# A nanobody against the acidic helix of a HicB antitoxin

A glutamate juts from the middle of an acidic helix, with exposed leucines farther along on either side. This helix and the neighbouring strands form the site on our target, a bacterial HicB family antitoxin from a type II toxin-antitoxin system.

Target sequence: MKREFMVYIQWDAESKMFIGTVPALPAAHSYAPTIELLRENIKEAIELVLEDHGESYEDMPTFISLESISIAG

The binder is a nanobody of 117 residues, starting as: EVQLVESGGGLVQPGGSLRLSCAASGGTSRSISWGWFRQAPGKEREFVAAILIRSGYTAYADSVKGRFTISADNSKNTAYLQMNSLKPEDTAVYYCAKQSVPRPIDWGQGTLVTVSS

The predicted pose of the binder on its target:
Amino acid sequence: MKREFMVYIQWDAESKMFIGTVPALPAAHSYAPTIELLRENIKEAIELVLEDHGESYEDMPTFISLESISIAG
Amino acid sequence: EVQLVESGGGLVQPGGSLRLSCAASGGTSRSISWGWFRQAPGKEREFVAAILIRSGYTAYADSVKGRFTISADNSKNTAYLQMNSLKPEDTAVYYCAKQSVPRPIDWGQGTLVTVSS
Repeated sequence: MKREFMVYIQWDAESKMFIGTVPALPAAHSYAPTIELLRENIKEAIELVLEDHGESYEDMPTFISLESISIAG
Repeated sequence: EVQLVESGGGLVQPGGSLRLSCAASGGTSRSISWGWFRQAPGKEREFVAAILIRSGYTAYADSVKGRFTISADNSKNTAYLQMNSLKPEDTAVYYCAKQSVPRPIDWGQGTLVTVSS
């Protein structure tokens, strides 16, 4: 069974690394100097988090969208 | 609570070799990867090498490919960096790093490598 997880990727200028976070699995995150290495790190982080918390594939939230919301300023 | 201790640094002539070790202690998190970084005087810290613990996938900075080899003995909670064909440009403080979930990157204190005649 294959599952897909959305990964939010940001550049952190202080550390000079990409940061990957997984909205559906907040404990799964990683840093890497390249996006290629980040993808490998995040894959392992996701696997480890799923193992630690047990798995309920049928109960996982479904991704719909990532949106920008403006606030008066 | 996770401590990383580097060792193996020192003075070596150009063309020489050194082997760095990084031993980890403590921690209750699941480990993802080991990394080595370095920082030369007056420069920003740069990536050197990484190894993923479960898959064994490795990545290297272009400047060290073919000369440096990262490895790990996960039963001893230890990572290594074999540095061959050393150049003066490799002179730096070398830091190991370990990534585990759900915690931030853990960093060692650094070990100085000087490549000079």

Every structure and change in binding here comes from a computer's assessment of predicted interfaces, with nothing measured. Numbering runs sequentially along each chain and follows no antibody scheme. Each step mutates the incumbent, the best binder so far.

## The helix and its neighbouring strands

Q: The binder's A50, in CDR2, rests against target L37. Would the A50→I variant be expected to bind less well than the incumbent?

A: Yes, less well in the prediction. No reliable pose emerges, but a branched side chain may need more room than L37 leaves.

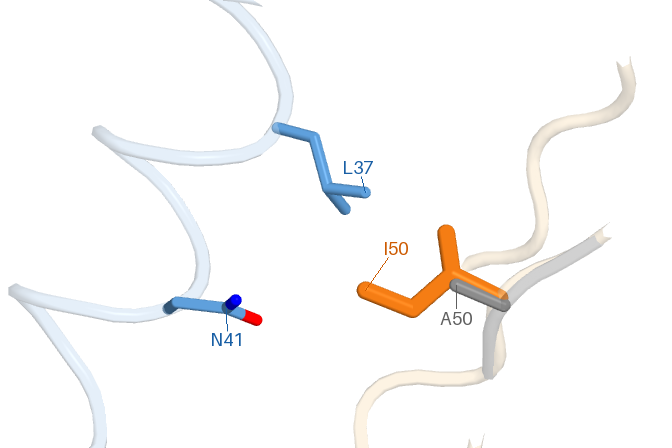
A50→I laid onto the earlier pose near target L37 and N41, with the old side chain gray, the new one orange and target residues blue. Dashes in these pictures mark polar contacts in a single prediction; the text counts only contacts that most of the models share.

Q: In CDR3, I105 lies against target M17 and Y31. Which direction does predicted affinity move with I105→L?

A: It stays about where it is, and we keep isoleucine. Leucine only grazes those residues, while binder R45 gains a hydrogen bond to the backbone of target S15 and binder Q99 settles against target S30. Gains and losses may cancel.

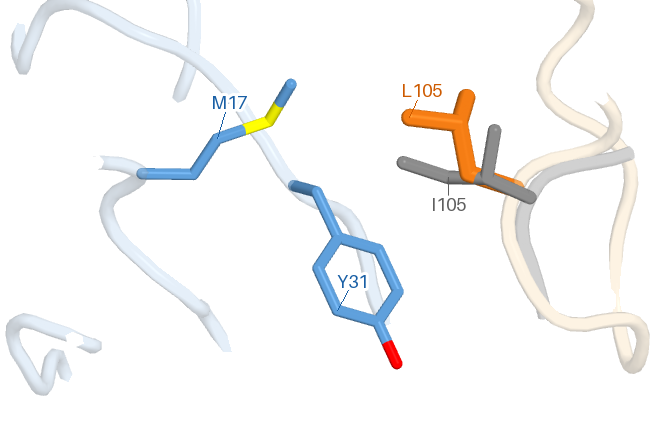
I105→L beside target M17 and Y31.

Q: CDR2's Y57 hydrogen-bonds to target E36 and covers L37 and E40, while CDR3's V101 meets target A45, L48 and V49. What binding outcome should we expect from Y57→E with V101→Y?

A: Binding is likely impaired, and the modelled placement is uncertain. Glutamate could be repelled by the acidic helix and tyrosine could be crowded, but we cannot separate the two.

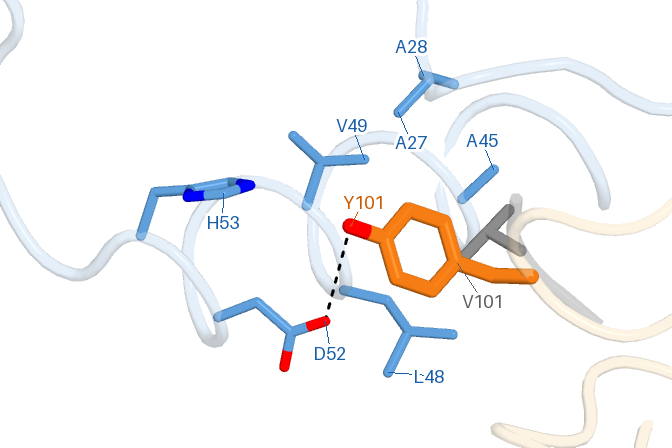
V101→Y among target A27, A45, L48 and V49.

Q: L52 in CDR2 spans target E40, N41 and E44. Would L52→G set this binder back?

A: Yes, predicted binding worsens, with no dependable structure to inspect. Glycine presumably gives up the packing that a hydrocarbon side chain provides along the helix.

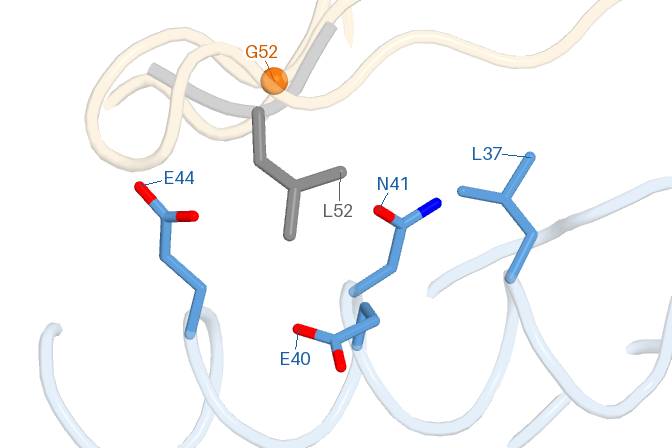
L52→G facing target L37, E40, N41 and E44.

Q: CDR1's I32 touches target N41 and A45. CDR2's R54 lies along target E44 and L48, with a backbone hydrogen bond to E44 and a salt bridge to E51. Is I32→V with R54→L harmful or helpful to the complex?

A: Harmful, by the computation, which leaves the new contacts unclear. Losing a positive charge beside so many acids is a plausible cause, though this step isolates neither mutation.

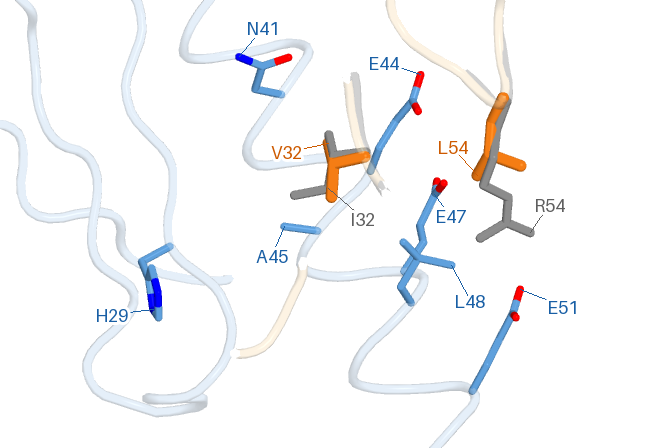
I32→V and R54→L with target N41, E44, A45, L48 and E51.

## Acids and leucines along the helix

Q: R30 in CDR1 leans on target L48 and D52 and forms salt bridges with E51 and D52. How does R30→I alter the way the binder recognises the target?

A: Predicted recognition worsens, and no pose can be trusted. Isoleucine cannot pair with carboxylates, so the lost salt bridges are the likely cost.

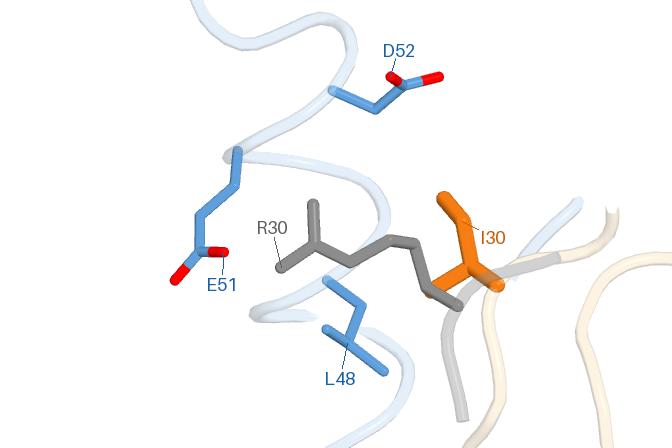
R30→I near target L48, E51 and D52.

Q: In CDR2, S55 hydrogen-bonds to target E44 through both backbone and side chain, and Y57 reaches target E36, L37 and E40. Would a variant with S55→V and Y57→G bind less well than the incumbent?

A: Yes, it is predicted to, and its placement is unresolved. The pair removes two hydroxyls and an aromatic ring, any of which might matter.

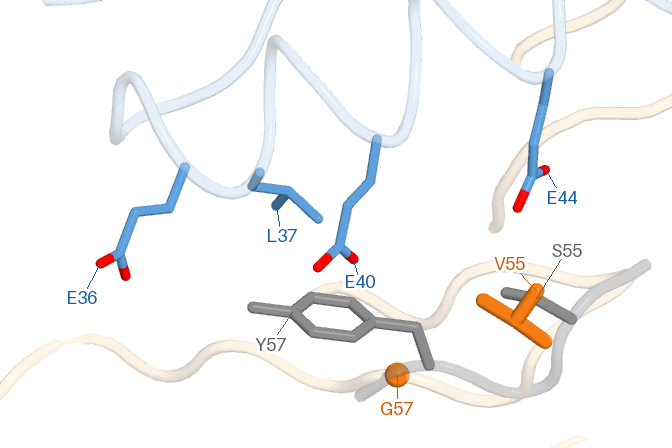
S55→V and Y57→G opposite target E36, L37, E40 and E44.

Q: Which way does affinity move with Y57→V alone, replacing the binder's ring over target L37 and E40 and its hydrogen bond to E36?

A: Downward, in the model, without a convincing pose. Valine is hydrophobic but short, which suggests that this position needs the reach and breadth of tyrosine.

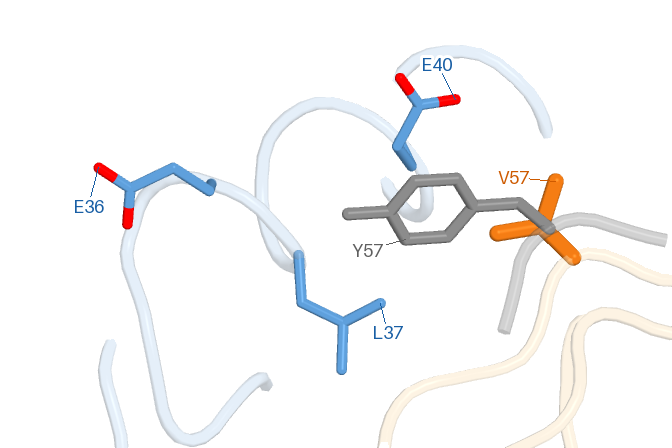
Y57→V beside target E36, L37 and E40.

Q: In CDR3, V101 contacts target A45, L48 and V49, and I105 contacts target M17 and Y31. What is the expected outcome of V101→G with I105→L?

A: Binding is likely weaker than the incumbent's, and the predicted contacts are unreliable. Since I105→L alone is about neutral, suspicion falls on glycine leaving a hydrophobic patch uncovered, although the mutations could interact.

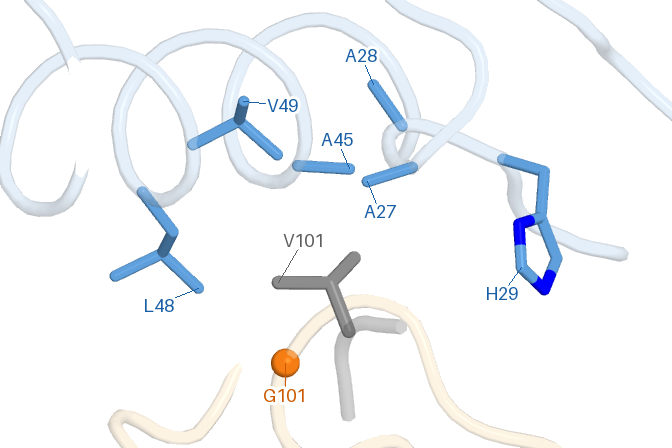
V101→G with target A27, A45, L48 and V49.

## The middle of the helix and the adjacent loop

Q: Consider again CDR2's L52, lying across target E40, N41 and E44. Would L52→I be a move backward?

A: No, it is a predicted move forward, and this variant becomes the incumbent. Isoleucine keeps the same partners. Target E44 gains a contact with binder I32 and a salt bridge with binder R54, while losing its hydrogen bonds to the R54 backbone and to S55. Branching nearer the backbone may fit the helix better, though this trade of contacts offers no simple explanation.

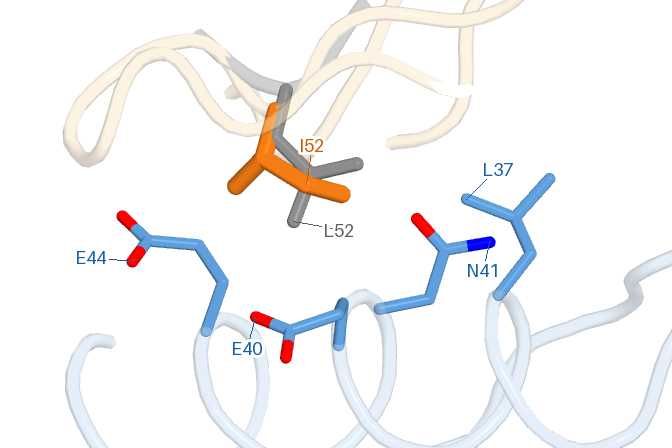
L52→I against target L37, E40, N41 and E44.

Q: CDR1's I32 now touches target N41, E44 and A45. Is I32→V on its own harmful or helpful?

A: Helpful, as computed, so we carry it forward. Valine holds the same neighbours, binder A59 makes contact with target L37, and binder Q99 moves a hydrogen bond from target S30 to N41. A smaller side chain may let the surfaces settle together. This also points toward R54→L as the trouble in the earlier pair, although position 52 has changed since then.

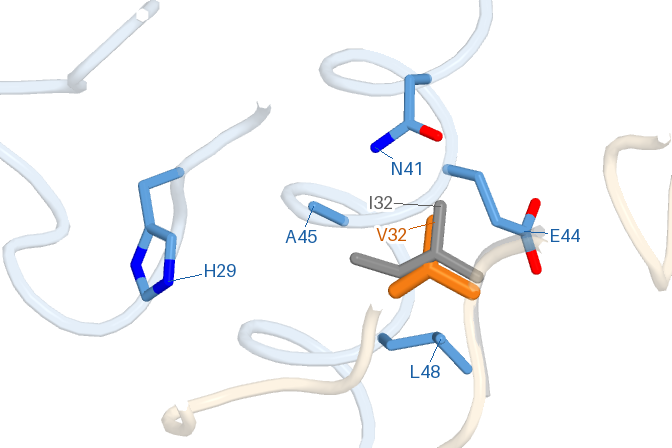
I32→V amid target H29, N41, E44 and A45.

Q: The backbone of R103, in CDR3, hydrogen-bonds to target H29. How does R103→G alter recognition?

A: Predicted recognition is essentially unchanged, and the incumbent stays. Glycine makes the same bond, so the arginine side chain seems to add little.

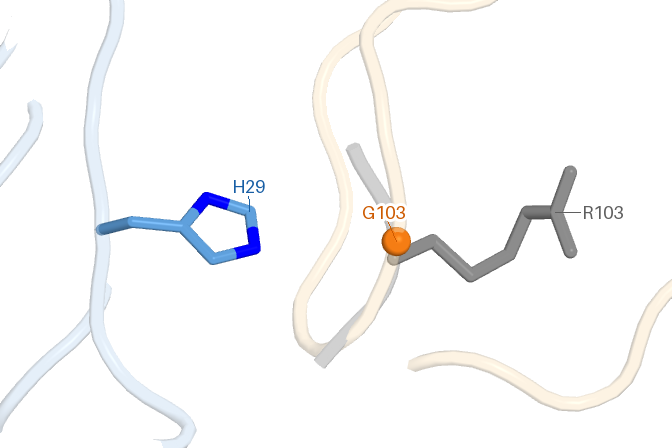
R103→G next to target H29.

Q: Binder V32 sits against target N41, E44 and A45, and binder V101 against target A45, L48 and V49. Would a variant with V32→L and V101→F bind less well?

A: Yes, far less well in the prediction, with no credible pose. Both mutations add bulk against the helix, so crowding is a reasonable guess, but neither can be blamed alone.

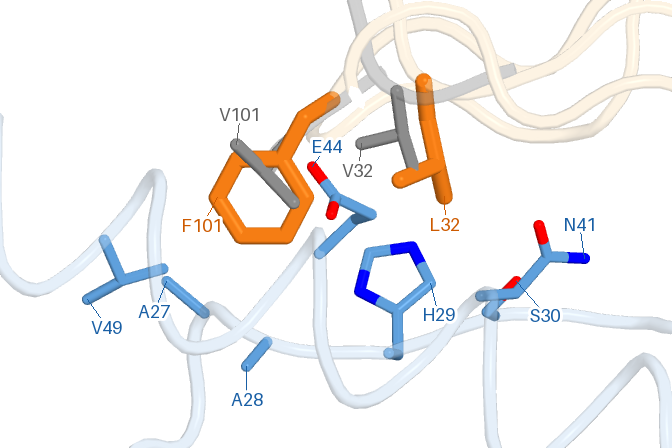
V32→L and V101→F among target A27, H29, N41, E44 and V49.

Q: CDR2's I52 covers target E40, N41 and E44. In which direction does I52→Y take affinity?

A: Sharply downward, according to the model, which cannot place the binder with assurance. The ring is probably too large. With glycine also unfavourable, this position appears to suit a medium aliphatic side chain.

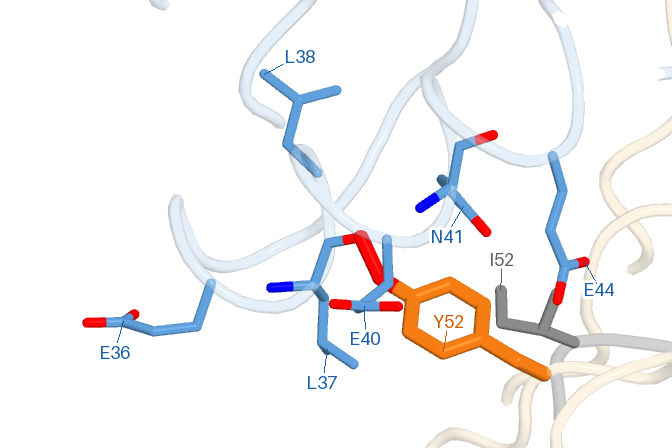
I52→Y with target E36, L37, E40, N41 and E44.

Q: A50 in CDR2 still meets target L37. What outcome should we expect from A50→R?

A: Predicted binding is severely impaired, and the pose is in doubt. A positive charge might seem suited to an acidic target, but the partner here is a leucine. The results for isoleucine and arginine both suggest a tight space.

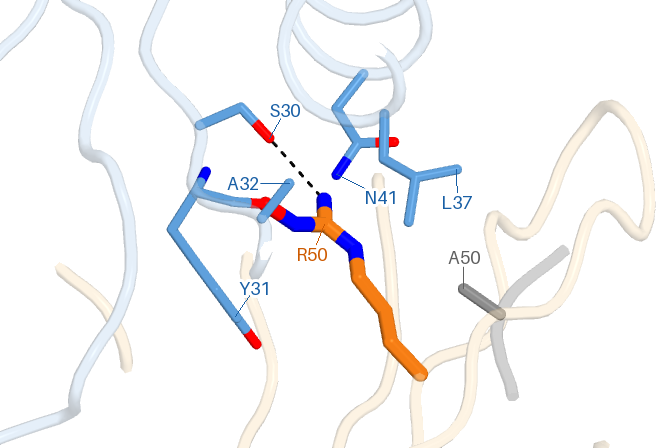
A50→R near target S30, Y31, L37 and N41.

## CDR3 and the target loop

Q: P102 in CDR3 rests on target A27. Would P102→Q be a setback?

A: No, the prediction is more like standing still, and we keep proline. Glutamine retains the contact and adds a backbone-to-backbone hydrogen bond with A27, using an amide hydrogen that proline lacks or a repositioned carbonyl. That bond evidently brings no clear net gain here.

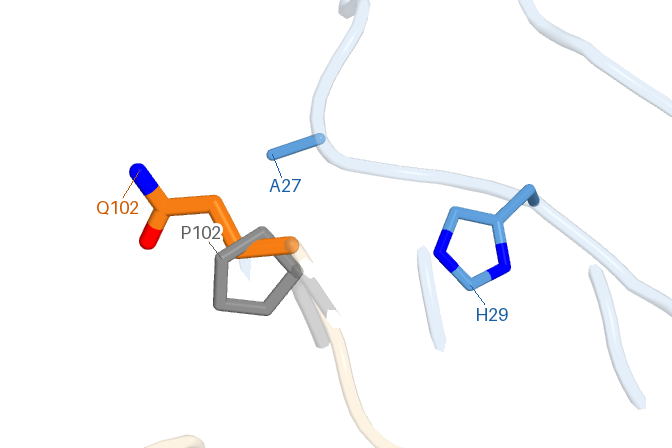
P102→Q beside target A27 and H29.

Q: With binder P102 against target A27, and the backbone of binder R103 bonded to target H29, is P102→G with R103→G harmful or helpful?

A: Helpful in the prediction, and both mutations join the incumbent. G102 forms a backbone-to-backbone hydrogen bond with A27, and G103 keeps the bond to H29. In CDR2, the backbones of R54 and S55 regain their bonds to target E44, and I52 reaches target L37 as A59 loses it. R54 also gives up salt bridges to target E44 and E47.

A more flexible CDR3 may let the whole binder reseat, since the A27 bond also appears in the neutral glutamine variant. R103→G alone is neutral and P102→G is never tried alone, so the gain could belong to G102 or to the pair.

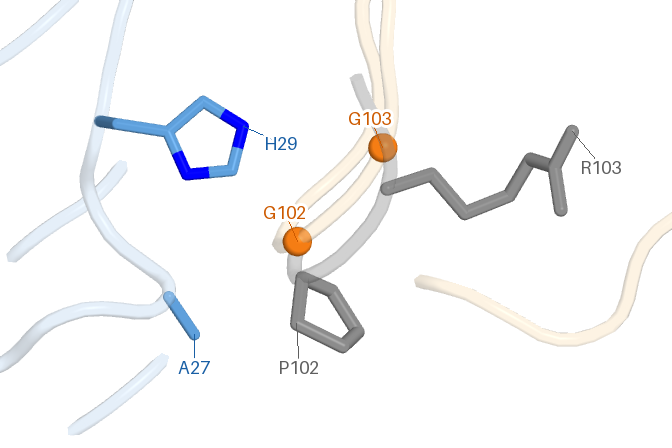
P102→G and R103→G alongside target A27 and H29.

## The whole interface

The best design carries I32→V, L52→I, P102→G and R103→G. It is predicted to bind far better than the starting nanobody, and its interface is modelled with confidence.

Final sequence: EVQLVESGGGLVQPGGSLRLSCAASGGTSRSVSWGWFRQAPGKEREFVAAIIIRSGYTAYADSVKGRFTISADNSKNTAYLQMNSLKPEDTAVYYCAKQSVGGPIDWGQGTLVTVSS

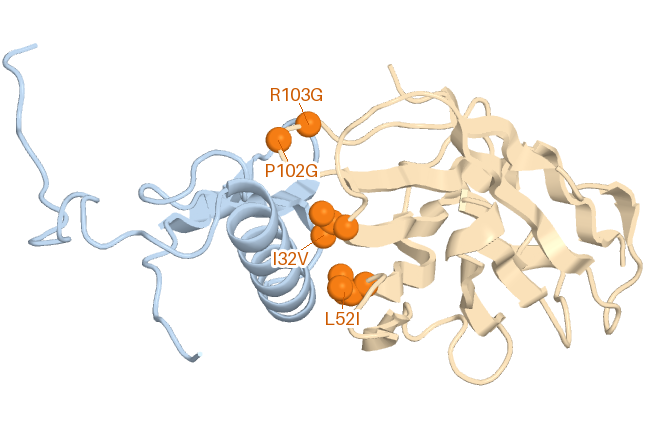
The final complex, with the target pale blue, the binder pale orange and the side chains that differ from the start as orange spheres.

What does this target want from a binder? Along the helix, the predictions favor closely fitted aliphatic side chains: alanine at binder position 50, isoleucine at 52, and valine at 32 and 101. Around these they favor tyrosine at 57, covering target L37 and E40, and arginine at 30, pairing with target E51 and D52. Arginine at 54, also paired with target E51, probably belongs with them.

Beside target A27 and H29, the binder's hydrogen bonds come from its backbone, and the predictions favor glycines at 102 and 103 together. Binder I105 rests on target Y31, where leucine does about as well. Several untested binder residues complete the modelled interface: S33 and Q99 bond to target N41, F37 and W107 meet target M17, F47 covers target P33 and L37, and the binder's own E44 pairs with target K16.

The predictions argue against enlarging position 50, putting glycine or tyrosine at 52, shortening Y57 or trading R30 for a hydrophobic residue. On the less direct evidence of paired mutations, they also discourage leucine at 32 or 54, and either glycine or an aromatic ring at 101.